# Substitutions in a minibinder against BolA

Target, the BolA protein: MSNMQQHLTEQLKTALSPSHLEVINESHNHSGPARESHFKLIVVSDYFNDLKLIERHRFINRLFKEEMSHIHALAMHTYTPDEWQMKNGAPDSPKCAGGSES

Starting minibinder: NMKIVRRRQAGDLVIEAWGDPDDDYYNVFIIIIDDNGEPHGIAFEIEKKEFEKEFKKVKNKKDLLKLILKFAEEFGIDDLIKIMKKKLKQ

Computed backbone of the complex, before any changes:
Amino acid sequence: MSNMQQHLTEQLKTALSPSHLEVINESHNHSGPARESHFKLIVVSDYFNDLKLIERHRFINRLFKEEMSHIHALAMHTYTPDEWQMKNGAPDSPKCAGGSES
Amino acid sequence: NMKIVRRRQAGDLVIEAWGDPDDDYYNVFIIIIDDNGEPHGIAFEIEKKEFEKEFKKVKNKKDLLKLILKFAEEFGIDDLIKIMKKKLKQ
Repeated sequence: MSNMQQHLTEQLKTALSPSHLEVINESHNHSGPARESHFKLIVVSDYFNDLKLIERHRFINRLFKEEMSHIHALAMHTYTPDEWQMKNGAPDSPKCAGGSES
Repeated sequence: NMKIVRRRQAGDLVIEAWGDPDDDYYNVFIIIIDDNGEPHGIAFEIEKKEFEKEFKKVKNKKDLLKLILKFAEEFGIDDLIKIMKKKLKQ
């Protein structure tokens, strides 16, 4: 079931209009019966340009306040588009095969 | 609404516990920079009693790193486990 994954995705799209977004269900990497217990977020948004790192994480923490009672752990990586580009090591690199992008 | 109840910073490492007086849980989040300069944010929910028992033991940066590793292992946060083990070797 990916209702939580879909829910997190829709909330992030609405709140942050990301230029790149990944919501990764990592629950299968952990022992136990929970299917939607661990998520990783990769969020690239221009809205982060004016926010320090702590402010970005506080925003996401507040956004998902209610969801945290159902999620065991949430990992998040937040970037401005410029930061994301520098992480990839090549400005303007075209996206080749492999990824679904919006 | 939730308020910051506990906060500790040591260099690029931040931990915050946010709580509401009417419940028994904190929402905790952690920010840490790995050796490649990449920031990692991690959030989880933990009982106030459990958090406070462990947090009161923290006297210095090394204790804080050990605390965060303990939480990372308890909550199965693999990337954080790797980062914390590496930092504790330094």

All structures and outcomes here were predicted by a model, not measured, and real binding may differ.

1. F44H replaced a phenylalanine on the binder's fourth strand that only grazed the target's M68 and H72. The variant was predicted to bind more weakly, so the starting design remained the parent sequence. The binder adopted a different pose, with H44 against target H57, N61 and M76 and hydrogen-bonded to N61. These new contacts apparently did not make up for leaving the original arrangement.

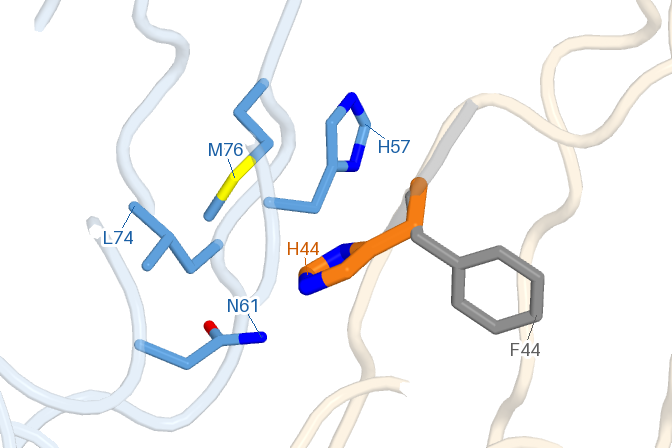
F44H, with the old binder laid onto the new pose, showing the old side chain in gray, the new one in orange and target H57, N61, L74 and M76 in blue. Here and below, any dashes link polar atoms that lie close in one sampled model; the discussion ignores those that don't recur across predictions.

2. M2Q+E38I changed a loop methionine that rested on target K65 and a fourth-strand glutamate that hydrogen-bonded to target Y79 and lay against K87. Predicted binding was weaker, and the binder could not be placed with confidence. Isoleucine cannot make the glutamate's side-chain hydrogen bond, and glutamine is more polar than methionine, so either substitution could have been responsible.

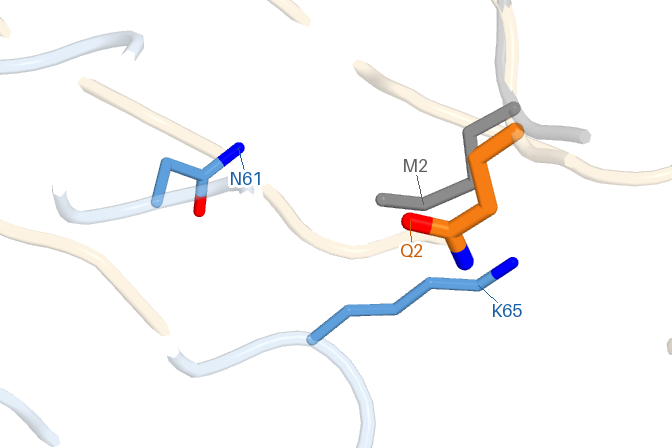
M2Q, shown with target N61 and K65.

3. I4V+E38N shortened a first-strand isoleucine that brushed target R58 and again replaced the glutamate bonded to target Y79. This pair was predicted to bind more weakly than the parent sequence. V4 made no lasting contact, N38 only skimmed target K87, and binder F29 exchanged target R58 for M76. Losing the Y79 bond may have mattered, although neither trial at position 38 changed it alone.

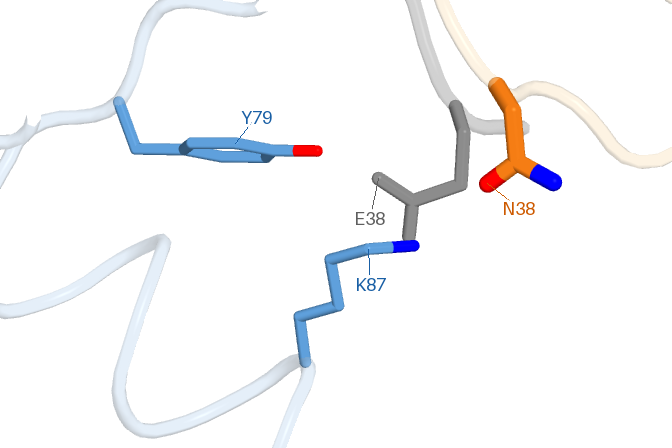
E38N, shown with target Y79 and K87.

4. F29Y added a hydroxyl to a third-strand ring nestled against I54, H57, R58 and N61 on a target helix. The variant was predicted to bind far more weakly, and no reliable pose emerged. The site probably lacked the room or the hydrogen-bond partner that a buried hydroxyl needs.

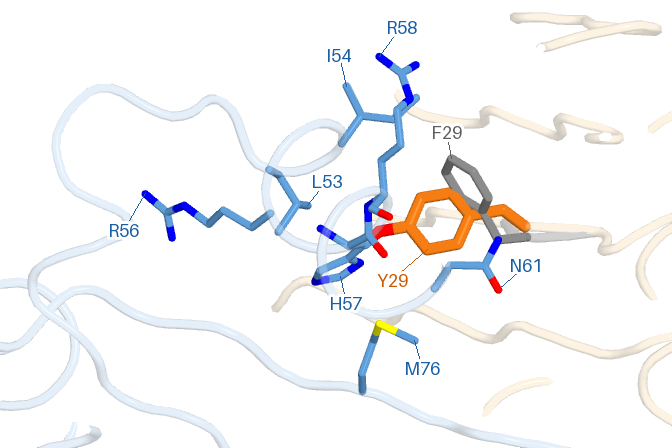
F29Y among target residues including I54, H57, R58 and N61.

5. F44N put a small amide in place of the ring that lightly touched target M68 and H72. The model predicted weaker binding. N44 hydrogen-bonded to the backbone of target H72, and binder E38 gained a salt bridge with target K87. Both polar replacements at position 44 had thus added a hydrogen bond without helping, perhaps because the phenylalanine supported the binder's own fold.

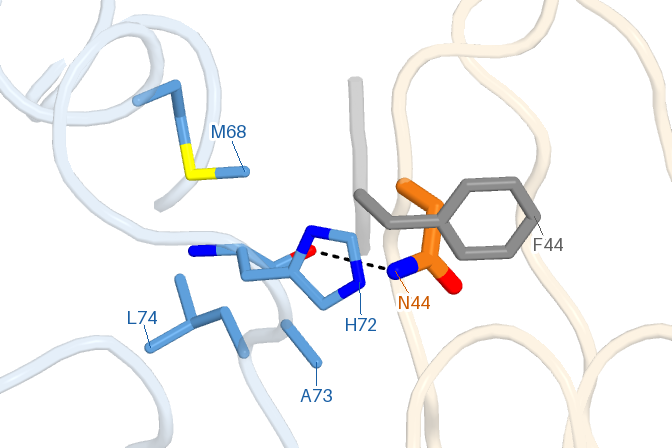
F44N, shown with target M68, H72, A73 and L74.

6. I31T altered a third-strand isoleucine that sat against target L53, I54 and H57. With threonine, the design was predicted to bind more weakly. Its position on the target was uncertain, but a smaller, more polar side chain would plausibly cover this largely hydrophobic patch less well.

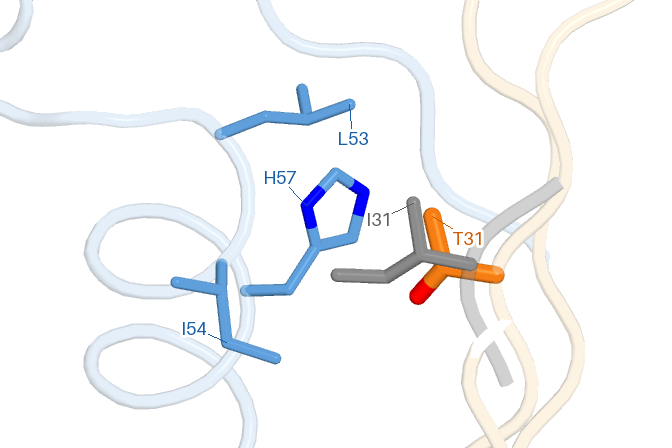
I31T, with the variant laid onto the earlier design's pose, beside target L53, I54 and H57.

7. R7K+P39L replaced a first-strand arginine near the like-charged target R58 and a fourth-strand proline that touched target L53 and had a backbone hydrogen bond to H77. Binding was predicted to be much weaker, and the model settled on no dependable complex. Lysine kept the positive charge, while leucine may have loosened a backbone shape held by proline, but their effects could not be separated.

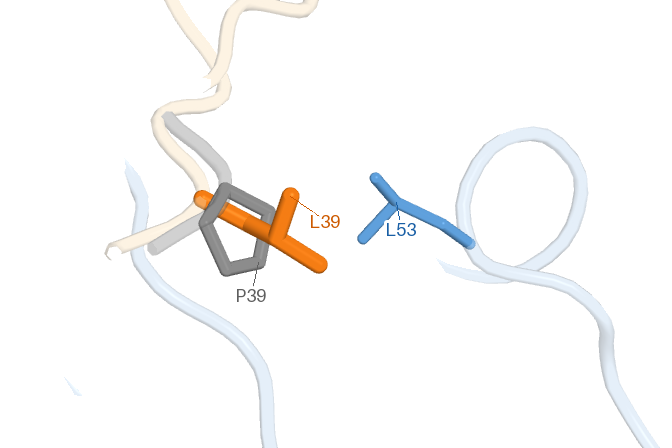
P39L, shown with target L53.

8. E16D shortened a second-strand glutamate that leaned on target I54 and formed a salt bridge with R58. Despite keeping its charge, the variant was predicted to bind more weakly. No trustworthy pose was available to show why. Aspartate is one methylene shorter and may have struggled to reach the same partners.

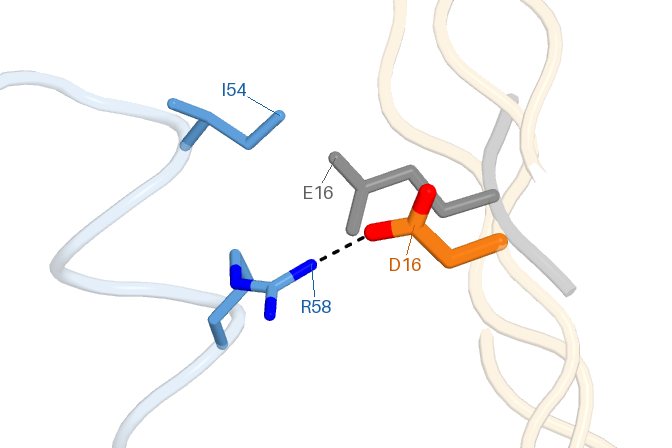
E16D, shown with target I54 and R58.

9. I42L changed a fourth-strand residue in marginal contact with target L74 and A75. The prediction was for weaker binding, with the binder's placement left unresolved. Leucine adds no bulk over isoleucine and generally favors strands less, so it may have unsettled the strand without improving the packing.

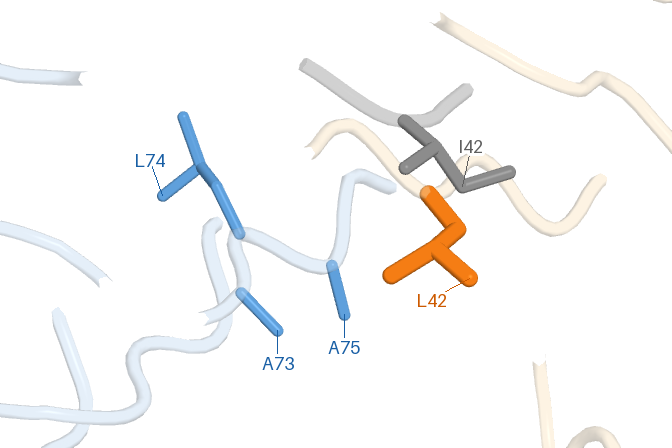
I42L, shown with target A73, L74 and A75.

10. I42F+I77L put an aromatic ring at that same position near target L74 and A75, and changed a loop isoleucine resting on target A73. The pair was predicted to bind more tightly and became the parent sequence. F42 now sat firmly against target A75, while L77 kept the A73 contact. The larger ring probably filled space over the small alanine, though neither substitution was tested alone on the starting design.

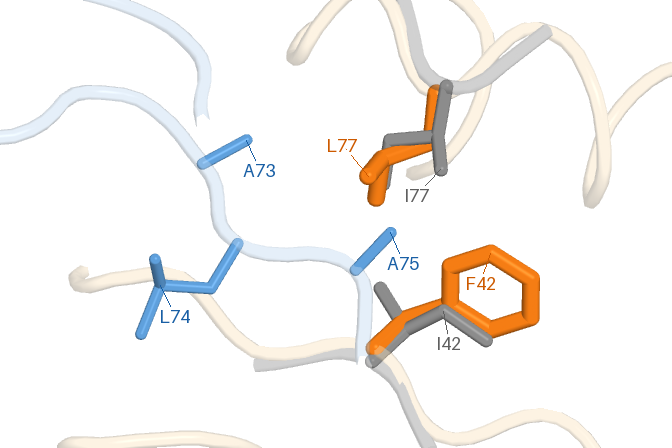
I42F+I77L, shown with target A73, L74 and A75.

11. I31H+L77I replaced the isoleucine covering target L53, I54 and H57, and restored the original residue beside target A73. This variant was predicted to bind more weakly than the new parent sequence. H31 still met L53 and I54 and hydrogen-bonded to H57, while I77 stayed on A73. Burying a polar ring may have cost more than the bond returned, but the reversion could also have contributed.

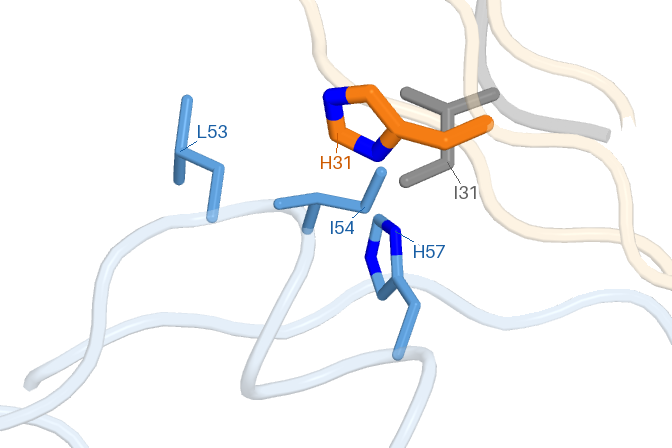
I31H, shown with target L53, I54 and H57.

12. R7N+F75I removed the positive charge near target R58 and changed a second-helix phenylalanine that lay on target H72 and had a backbone hydrogen bond to H38. Predicted binding weakened sharply. The binder took a different pose, in which I75 met target I54 and N7 had no consistent partner. Any relief of charge repulsion was apparently outweighed, possibly because the ring had helped to orient the binder, although neither substitution was isolated.

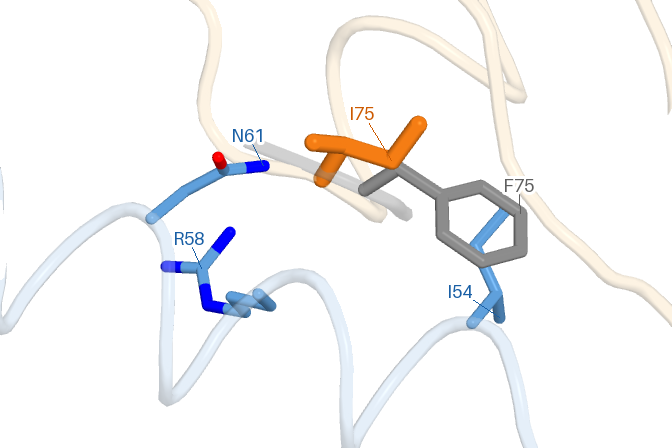
F75I, with the old binder laid onto the new pose, beside target I54, R58 and N61.

13. G76L added a side chain to a loop position that scarcely reached target H38. The design was predicted to bind far more tightly and was carried forward as the parent sequence. L76 only grazed target H28 and H38, and binder F75 lost its packing against target H72, so the contacts did not explain the gain. Leucine may have restrained the loop or shielded nearby surface from water.

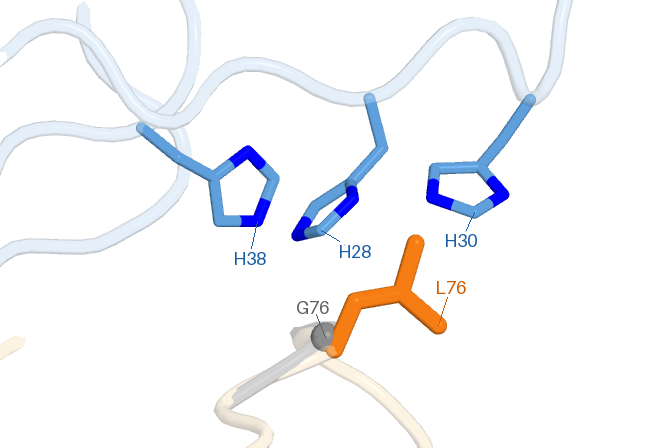
G76L, shown with target H28, H30 and H38.

14. L76T exchanged that leucine, at the fringe of target H28 and H38, for a smaller, polar residue. Much weaker binding was predicted. T76 brushed H38, and binder F75 returned to target H72. Threonine also restricts a backbone more than glycine does, which suggested that leucine's shape or hydrophobicity mattered beyond simple stiffening.

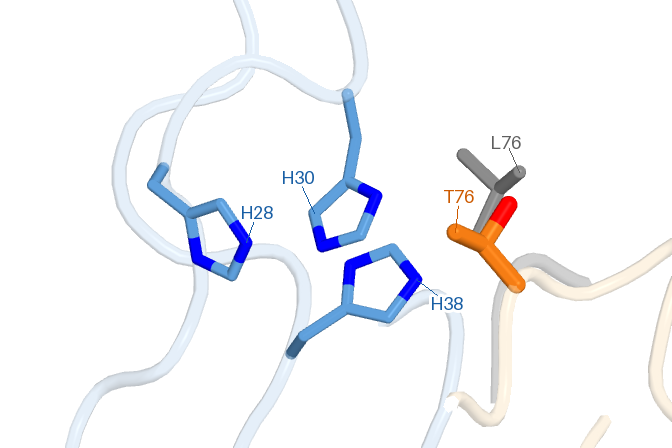
L76T, shown with target H28, H30 and H38.

15. L76E placed a negative charge where the leucine skimmed target H28 and H38. The variant was predicted to bind far more weakly and had no well-defined pose. A carboxylate is costly to remove from water, and the nearby histidines, often uncharged, may have offered little in return.

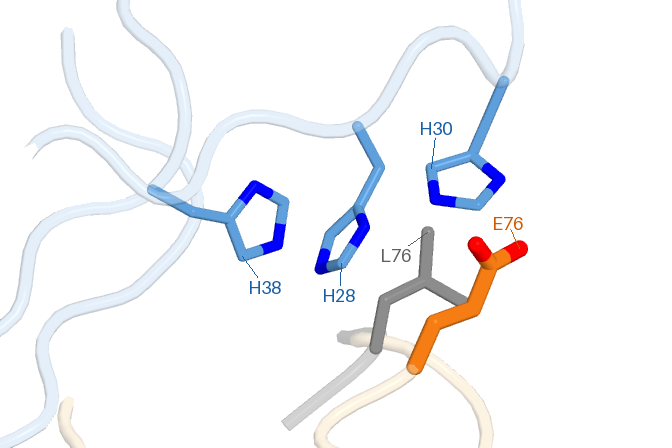
L76E, with the variant laid onto the earlier design's pose, beside target H28, H30 and H38.

16. G41Q gave a long side chain to a fourth-strand residue that was hydrogen-bonded, backbone to backbone, with target M76. Binding came out far weaker in the prediction. Q41 kept that bond, pressed against target H57 and M76, and hydrogen-bonded to the backbone and side chain of T78, while binder F75 regained target H72. The added contacts did not account for the loss, but glutamine may have crowded a space where the strands needed to lie close.

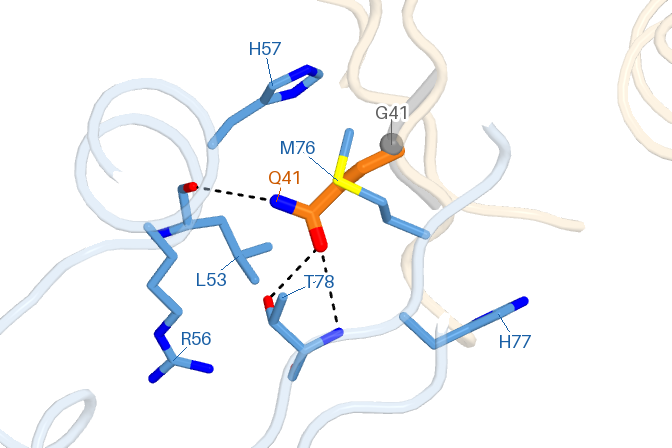
G41Q among target residues including H57, M76 and T78.

17. E45R reversed the charge of a fourth-strand residue lying against target M68 and S69. The variant was predicted to bind more tightly and became the parent sequence. R45 kept those contacts and added a hydrogen bond to the backbone of target K65, and binder F75 again met target H72. Arginine can donate a hydrogen bond to a backbone carbonyl, which glutamate cannot, and this likely helped.

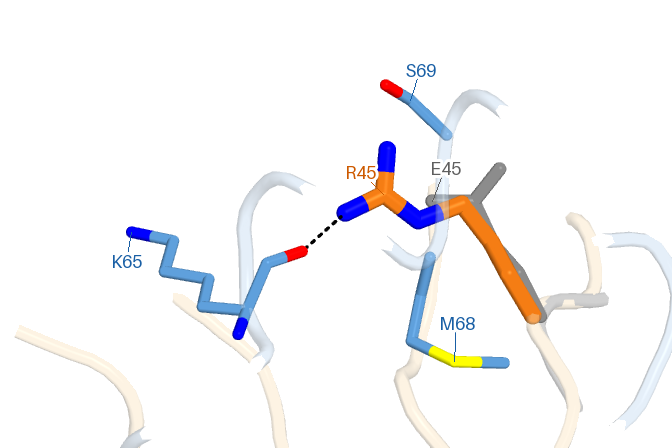
E45R, shown with target K65, M68 and S69.

18. I31M+L77R changed both the isoleucine on target L53, I54 and H57 and the loop leucine on target A73. Together they were predicted to weaken binding greatly. M31 kept the same partners, but R77 came near the like-charged target K40. Binder V14 gained contact with target I54, F29 lost target R58, and the R45 hydrogen bond moved from the backbone of target K65 to that of S69. Repulsion and lost packing at position 77 were plausible causes, though methionine may have contributed.

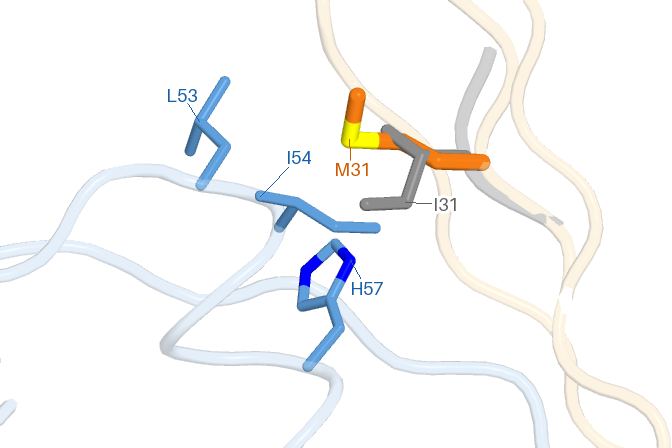
I31M, shown with target L53, I54 and H57.

19. G41S+L76F enlarged the glycine paired with target M76 and the loop leucine, which by now rested against target H38. The pair was predicted to bind more weakly, and the parent sequence was retained. S41 kept the backbone bond, touched target H57 and M76, and hydrogen-bonded to H57, while F76 only brushed target H28 and H38. Crowding at position 41 would agree with the glutamine result, but a poorer fit at position 76 was also possible.

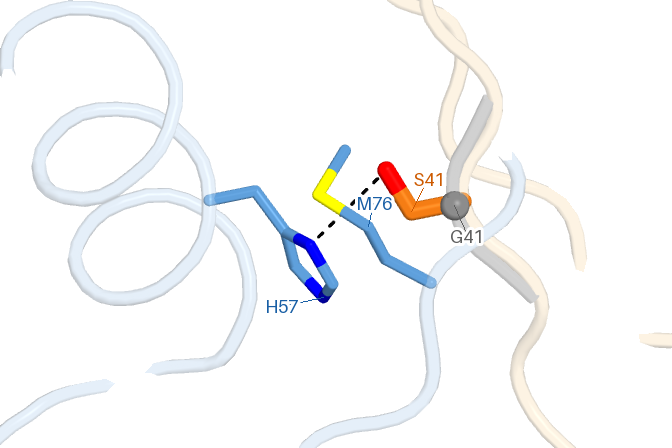
G41S, shown with target H57 and M76.

The best design came from trial 17 and carried I42F+E45R+G76L+I77L. It was predicted to bind far more tightly than the starting design, and its interface was modelled with confidence.

Final minibinder: NMKIVRRRQAGDLVIEAWGDPDDDYYNVFIIIIDDNGEPHGFAFRIEKKEFEKEFKKVKNKKDLLKLILKFAEEFLLDDLIKIMKKKLKQ

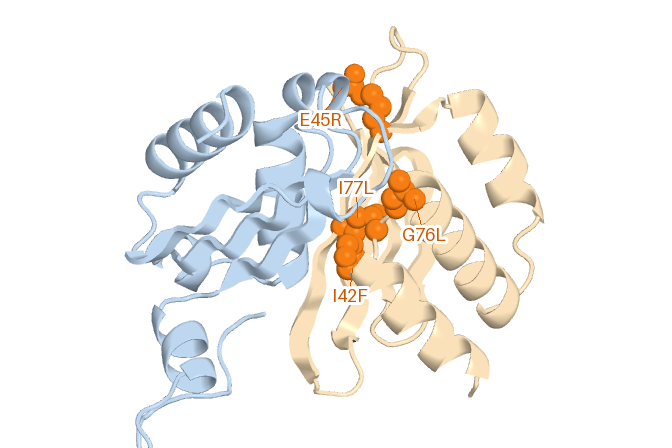
The whole final complex, with the target in pale blue, the binder in pale orange and the side chains that differ from the start as orange spheres.

Against BolA, the predictions favored a binder strand paired with the target's strand, through backbone bonds from G41 to target M76 and from A43 to target L74. Along it, they preferred glycine at 41, phenylalanine at 44 and arginine at 45. Phenylalanine at 42 over target A75, glutamate at 38 and proline at 39 were also favored, on the evidence of paired substitutions.

Facing the target helix around I54 and H57, the predictions favored nonpolar side chains at binder F29 and I31, with the longer acid, E16, reaching target R58. Near target H38, H72 and A73, they favored the binder's hydrophobic run of F75, L76 and L77, where leucine at 76 gave the largest predicted gain.

The changes to avoid, by these predictions, were polar groups at binder positions 29, 31, 44 and 76, a side chain at 41, and probably a positive charge near target K40. Extra hydrogen bonds alone were a poor guide, since several variants gained them and were still predicted to bind more weakly.